# Designing a minibinder against an Aeromonas phage integrase

The target is a phage integrase from Aeromonas, possibly just one domain of it. The binder is an 87-residue minibinder with four helices.

Target sequence: MIATEHNKEWVDLPADNRTLIELIELWWRYHGQTLKAGEAVRKKLHNIDAALRHPLARQMTRALFSEYRAQRLHAGRQPKTVNREQEMLGGVFSVLIDLGHYHHEHPLKEMKKVKLVERSMGYLTQDEISEVLAALSGDNLKVVKLCLATGAR

Starting binder: SNEEIIIAAFELFANDPEAFDAAMRYLLKNNPRLYDIAQDTIYDYGSSLFERQFEGGDDDDDEAALLKMFFEMEDLLEEIEAERRRQ

A model of the two together, with the target as the first chain:
Amino acid sequence: MIATEHNKEWVDLPADNRTLIELIELWWRYHGQTLKAGEAVRKKLHNIDAALRHPLARQMTRALFSEYRAQRLHAGRQPKTVNREQEMLGGVFSVLIDLGHYHHEHPLKEMKKVKLVERSMGYLTQDEISEVLAALSGDNLKVVKLCLATGAR
Amino acid sequence: SNEEIIIAAFELFANDPEAFDAAMRYLLKNNPRLYDIAQDTIYDYGSSLFERQFEGGDDDDDEAALLKMFFEMEDLLEEIEAERRRQ
Repeated sequence: MIATEHNKEWVDLPADNRTLIELIELWWRYHGQTLKAGEAVRKKLHNIDAALRHPLARQMTRALFSEYRAQRLHAGRQPKTVNREQEMLGGVFSVLIDLGHYHHEHPLKEMKKVKLVERSMGYLTQDEISEVLAALSGDNLKVVKLCLATGAR
Repeated sequence: SNEEIIIAAFELFANDPEAFDAAMRYLLKNNPRLYDIAQDTIYDYGSSLFERQFEGGDDDDDEAALLKMFFEMEDLLEEIEAERRRQ
């Protein structure tokens, strides 16, 4: 008797039962290790996963991330920070989709970033530069004086 | 210039992260507008480092080290902001 495989099951995409951390580690294995800062990004991704309470990959939805992001902003995190976290996590899914390791829809695809607060920051005056630099270090005082003398501004 | 602030901030943090934290807190207390400008300058630069290293595939070792440092600076700055908001 000849066993036959029926390809009908390949039309219905099976649920992905992997954890988010398993996907992050696949990203690390196949992509993150090639990045000079990859280990630092990996650490940030692990922190995000822990803050999401270690979800399954299929539980990592736009709604879940949106709630996480709202909580981060309430805790005082900057919009640029949460937008970067969205890019990091989105990068995991994008890379795995590109490499054929993830087959479902990208959960953060085209998700809008948090609007940045634009300040009209113009150029700082020499006095403002000096005040900031003085606050930042006594060891940098010589650099501040040199920069002012050369008109580095 | 923004470059002067970036250099000063990253060198201070590299030498002594606690001194960086204290310096930013001092600036916040004495001139919140300048604190905001310094913080924005640091975040803008850190975001550009991230874009080049993570999205652009840049393999500059110096910028990768700076990005790692920025992540640590960011953690300190965000704690300062959290305390600021509670007040």

The site is mostly helical. It includes a basic stretch (target R72, R77, K80 and R84), a nonpolar patch around V41 and M88, and another around V132 and L136.

All structures and effects on binding here are computed, not measured. Each step mutates the parent sequence, meaning the best design so far.

## Step 1: L12E, I37L, K68R, E78R

Q: How does this variant stack up against the parent sequence?

A: It is predicted to fall far behind. Binder E78 forms salt bridges with target R72 and R77, whereas arginine puts positive charge beside both and K44, probably repelling them. L12E also gives up most of a nonpolar contact with target L136. L37 still rests on target L124 and R68 gains a hydrogen bond, but the pose shifts.

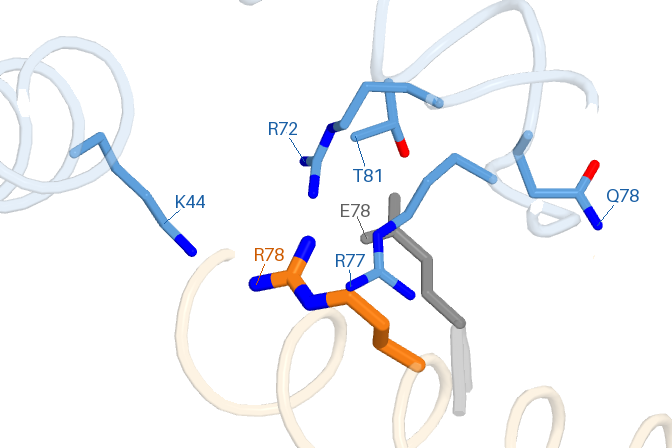
E78R near target K44, R72 and R77, with the old side chain gray, the new one orange and target residues blue. The close-ups each come from a single predicted structure, whose polar contacts are dashed; the discussion ignores those that don't recur across predictions.

## Step 2: S47L, E55I, E74K, E78Q

Q: Do these mutations help or hurt binding?

A: They hurt badly in the prediction, which cannot place the binder reliably. In the parent, S47 and E74 engage target R84, and E78 pairs with target R72 and R77. Removing these partners of the basic stretch and adding a lysine plausibly outweighs any relief from losing E55 beside target E87.

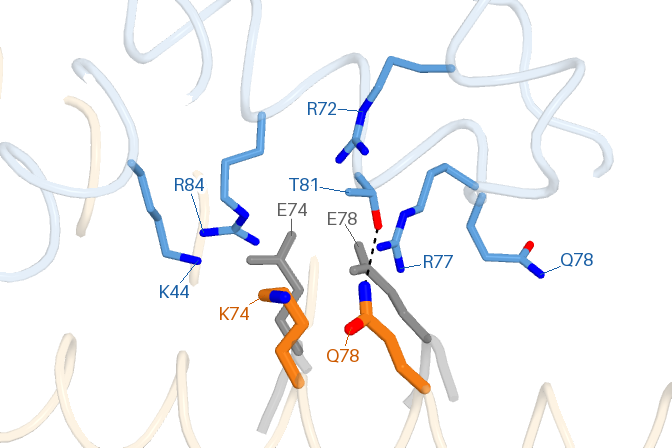
E74K and E78Q with target R72, R77, T81 and R84.

## Step 3: A8V, L67I, F71Y, E78N

Q: Can I order this variant without worrying about losing binding?

A: No, predicted binding drops sharply. Binder V8 and I67 make more contact, and Y71 keeps phenylalanine's neighbours, target A40, K44 and M88. N78 trades its salt bridges for hydrogen bonds to target Q78 and T81. Leaving the arginines unpaired may cost binding, as may a hydroxyl in a largely nonpolar patch.

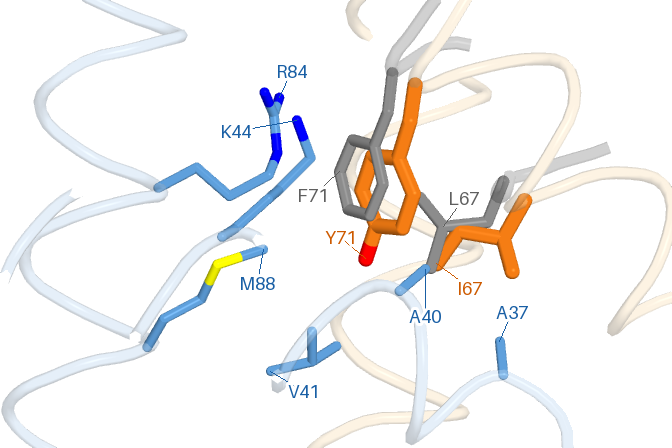
F71Y and L67I with target A37, A40, K44 and M88.

## Step 4: N31S, E81D, A82E

Q: Are these mutations good or bad for binding?

A: Good, by the prediction. Binder A82 has no lasting target contact, but glutamate there forms a salt bridge with target R77. This is the likeliest source of the gain, since S31 and D81 only graze the target. All three mutations enter the parent sequence.

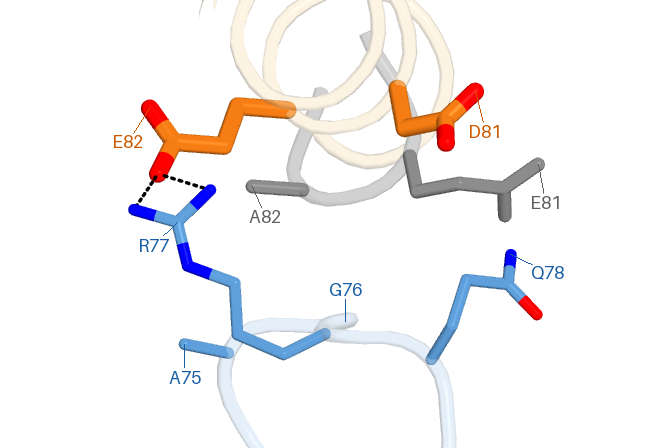
A82E and E81D near target G76, R77 and Q78.

## Step 5: M24L, Q39F, G57D, E78D

Q: True or false: these mutations cost the binder some binding.

A: True, and the predicted loss is large. The shorter D78 keeps its charge but loses the salt bridge to target R77, as does the unchanged binder E82. F39 lies against target Q78 without glutamine's hydrogen bond, while L24 and D57 add little contact. The lost polar pairings may explain the drop.

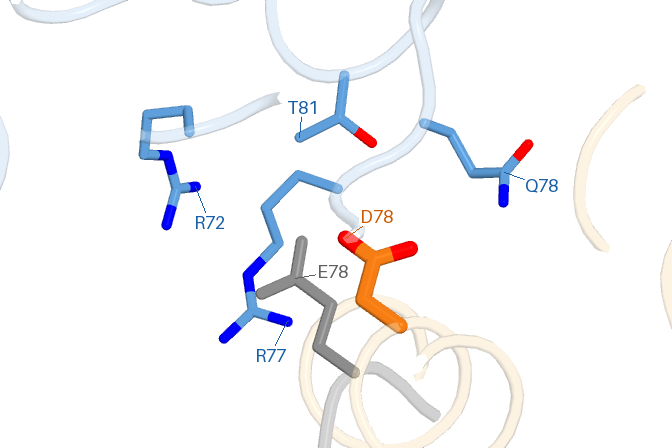
E78D with target R72, R77, Q78 and T81.

## Step 6: R33F, Q39K, F71W

Q: True or false: this variant is a weaker binder.

A: True, it is modelled as weaker. F33 reaches target L124 but gives up arginine's salt bridge to E128 and backbone hydrogen bond to Y123. K39 hardly meets target Q78, and the bulkier W71 touches target V41 in place of M88. Binder E82 also loses its salt bridge, so several causes are possible.

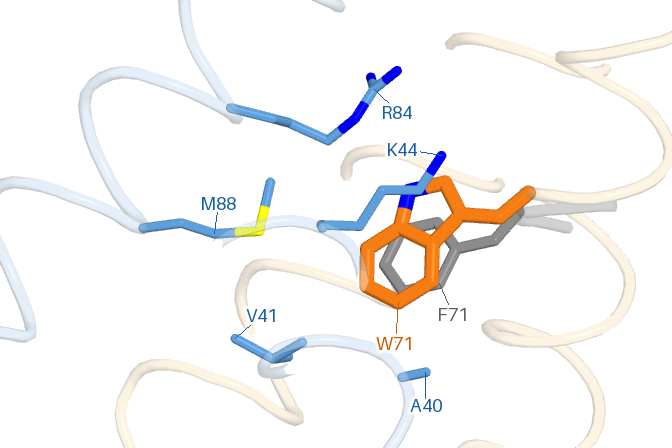
F71W among target A40, V41, K44 and M88.

## Step 7: S1N, Y26E, E74P, E78D

Q: How does this variant compare with the parent sequence?

A: It is predicted to trail far behind, with no dependable binding mode. Proline removes binder E74's bonds to target T81 and R84 and may distort helix 4. Y26E takes an aromatic ring off target A135, and E78D shortens a partner of target R77. Any of these could contribute.

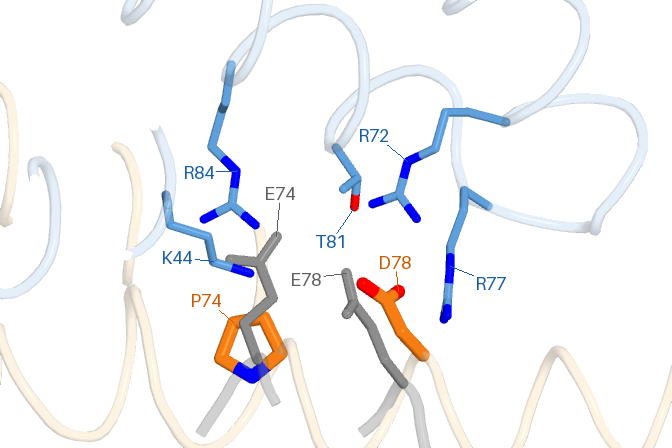
E78D and E74P with target R77, T81 and R84.

## Step 8: M24F, Q39R, K68R, E78N

Q: Does this set help or hurt binding?

A: It is predicted to help. Binder F24 settles against target L136, which methionine only brushes. R39 lies along target Q78, and R68 hydrogen-bonds to the backbone of target K36 while contacting A40. N78 loses its salt bridge, but binder E82 now pairs with both target R72 and R77.

That may be why E78N is tolerated here, whereas the step 3 variant lacks E82. No single mutation can take the credit, and all four are carried forward.

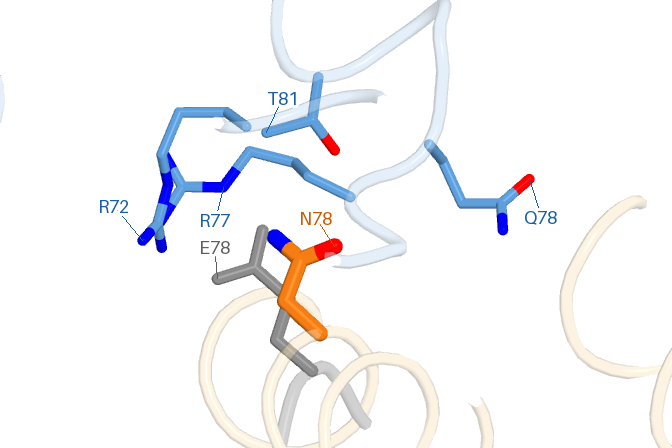
E78N near target R72, R77, Q78 and T81.

## Step 9: P17S, F24M, R39K, D61E

Q: Can I order this one without risking binding?

A: No, binding is expected to drop. Binder M24 leaves target L136, K39 scarcely reaches target Q78, and E61 loses aspartate's salt bridge to target K36. Position 17 stays off the interface. The swaps at 39 and 61 preserve charge, which suggests that side-chain shape matters too.

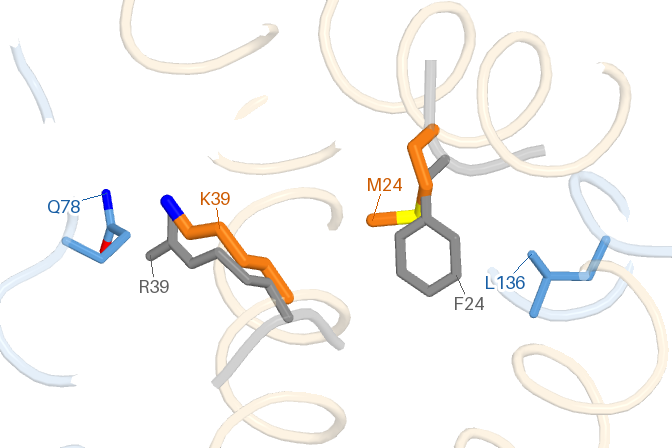
R39K and F24M with target Q78 and L136.

## Step 10: I37V, S47T, G56E

Q: Is this combination good or bad for binding?

A: Neither: predicted binding is about level, so the parent sequence stays. Binder V37 still contacts target L124, T47 keeps the hydroxyl that bonds to target R84, and E56 makes no steady contact. The mutated positions appear to do the same jobs as before.

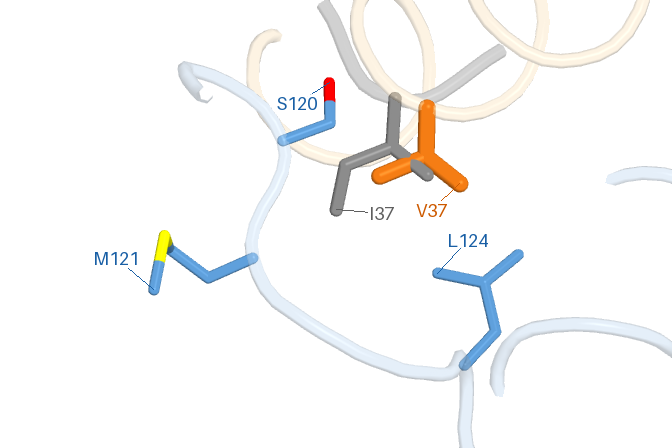
I37V near target M121 and L124.

## Step 11: L27Q, R39K, F50W

Q: True or false: the binder gives up some binding with these mutations.

A: True, a great deal in the model. W50 adds contact with target V41 and a hydrogen bond to E87, but binder F54 loses target V41 and M88, suggesting that the larger ring crowds its neighbour. Q27 and K39 also loosen their hold on target A135 and Q78, respectively.

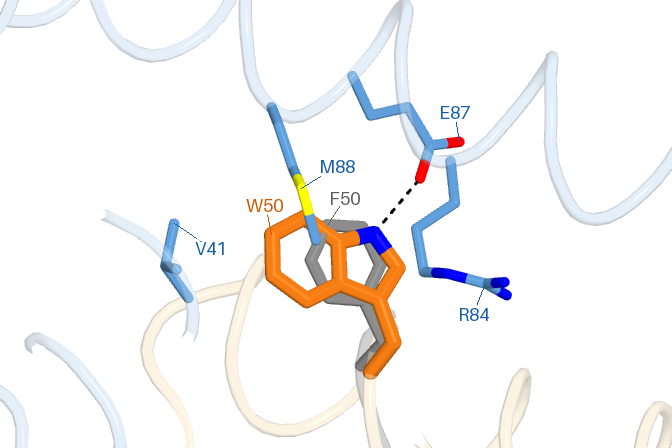
F50W among target V41, R84, E87 and M88.

## Step 12: D59S, R68K, E82A

Q: True or false: these mutations weaken the binder.

A: True, computed binding weakens. Binder A82 cannot form glutamate's salt bridges with target R72 and R77. K68 loses the hydrogen bond to the backbone of target K36, and S59 draws away from that same residue. New contacts elsewhere apparently do not compensate.

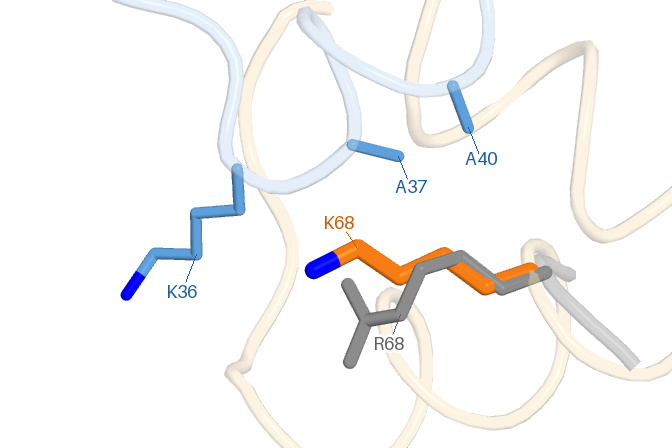
R68K with target K36, A37 and A40.

## Step 13: I7D, D58E, D60S

Q: Where does this variant stand against the parent sequence?

A: Roughly level in predicted binding, and it is not carried forward. None of these binder positions holds the target in the parent, and afterwards only S60 skims target K36. Their place outside the interface probably explains the tolerance.

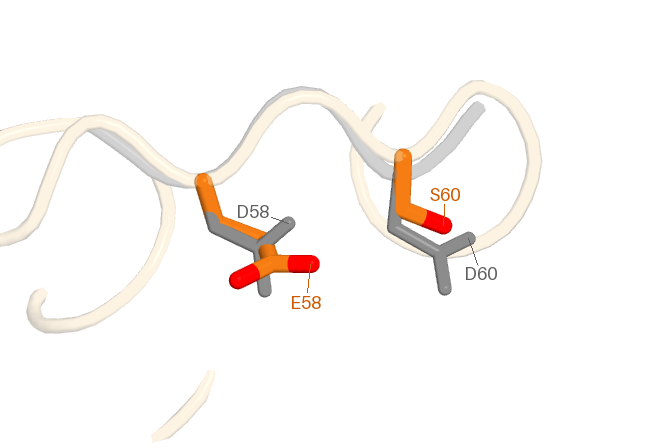
D60S and D58E, with no target residue close enough to be drawn.

## Step 14: L27R, D59S, D81Q

Q: Do these changes help or hurt binding?

A: They are predicted to hurt greatly, and no reliable complex emerges. In the parent, L27 rests on target A135, D59 touches target K36, and D81 hydrogen-bonds to target Q78. As with glutamine in step 11, a polar side chain at 27 may suit this nonpolar surface poorly, though neither step isolates it.

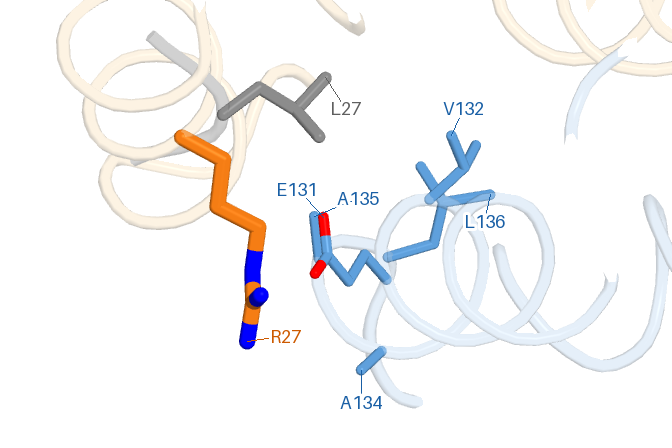
L27R near target E131, V132, A135 and L136.

## Step 15: A23L, D40T, L67E

Q: Can I order this variant and expect to keep binding?

A: No, predicted binding falls steeply and the binder's placement is uncertain. Binder A23 sits against target L136, where leucine may be too big. L67E puts a charge where leucine meets target A37. D40 has only glancing contacts, which say little about the effect of threonine.

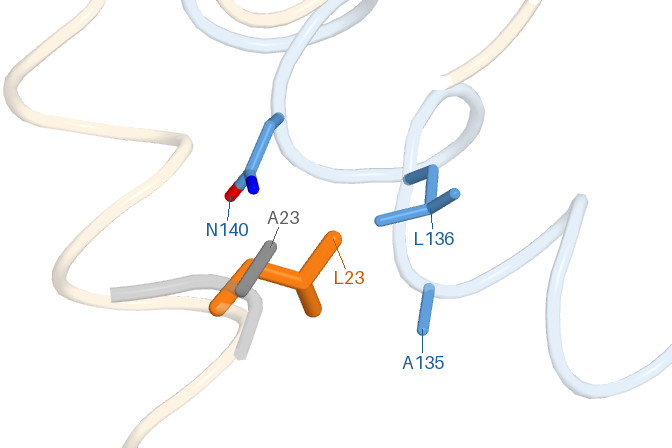
A23L overlaid on the parent's pose, near target A135, L136 and N140.

## Step 16: L34A, D44N, F54A, A64S

Q: Are these mutations good or bad for binding?

A: Very bad, according to the prediction. F54A removes a ring that covers target L35, V41, E87 and M88, while L34A loses most contact with target E128, E131 and V132. N44 keeps a hydrogen bond to target K80 in place of a salt bridge, and S64 still meets target K36. Lost packing is the likeliest cause.

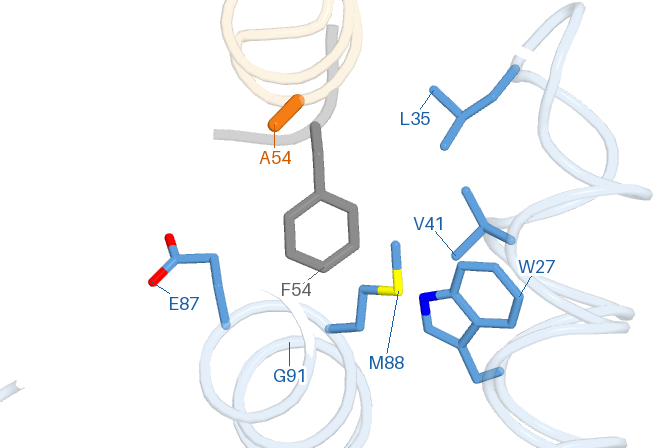
F54A with target L35, V41, E87 and M88.

## The resulting design

The best design comes from step 8 and carries M24F, N31S, Q39R, K68R, E78N, E81D and A82E. It is predicted to bind better than the starting binder, with a confidently modelled interface.

Final sequence: SNEEIIIAAFELFANDPEAFDAAFRYLLKNSPRLYDIARDTIYDYGSSLFERQFEGGDDDDDEAALLRMFFEMEDLLNEIDEERRRQ

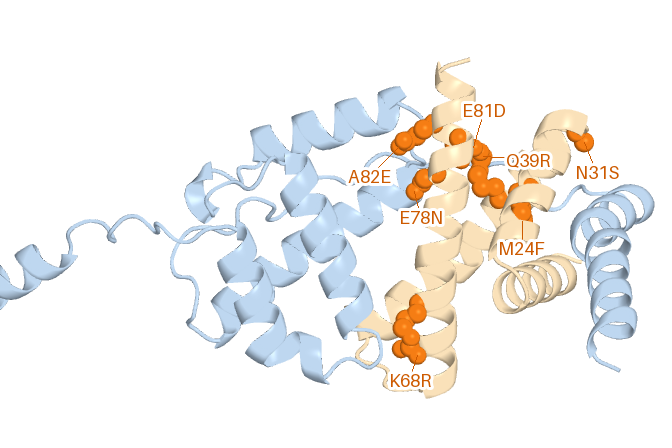
The final complex, with the target pale blue, the binder pale orange and side chains that differ from the start as orange spheres.

## What this target wants from a binder

Because the mutations come in groups, preferences at single positions are inferences. The predictions favor acidic binder residues facing the target's basic ones: E82 for R72 and R77, E74 for R84, D44 for K80, D75 for K44 and D61 for K36. They also favor arginine at binder 33, 39 and 68, meeting target E128, Q78 and the K36 backbone, and a small hydroxyl side chain at 47.

Phenylalanines at binder 50, 54 and 71 cover the patch around target V41 and M88. Binder A23, F24, Y26, L27 and L34 supply nonpolar packing along target V132, A135 and L136.

The predictions argue against positive charge at binder 74 or 78, leaving target R72 and R77 unpaired, enlarging the rings at 50 or 71, trimming 34 or 54 to alanine, and placing polar side chains at 12, 27 or 67.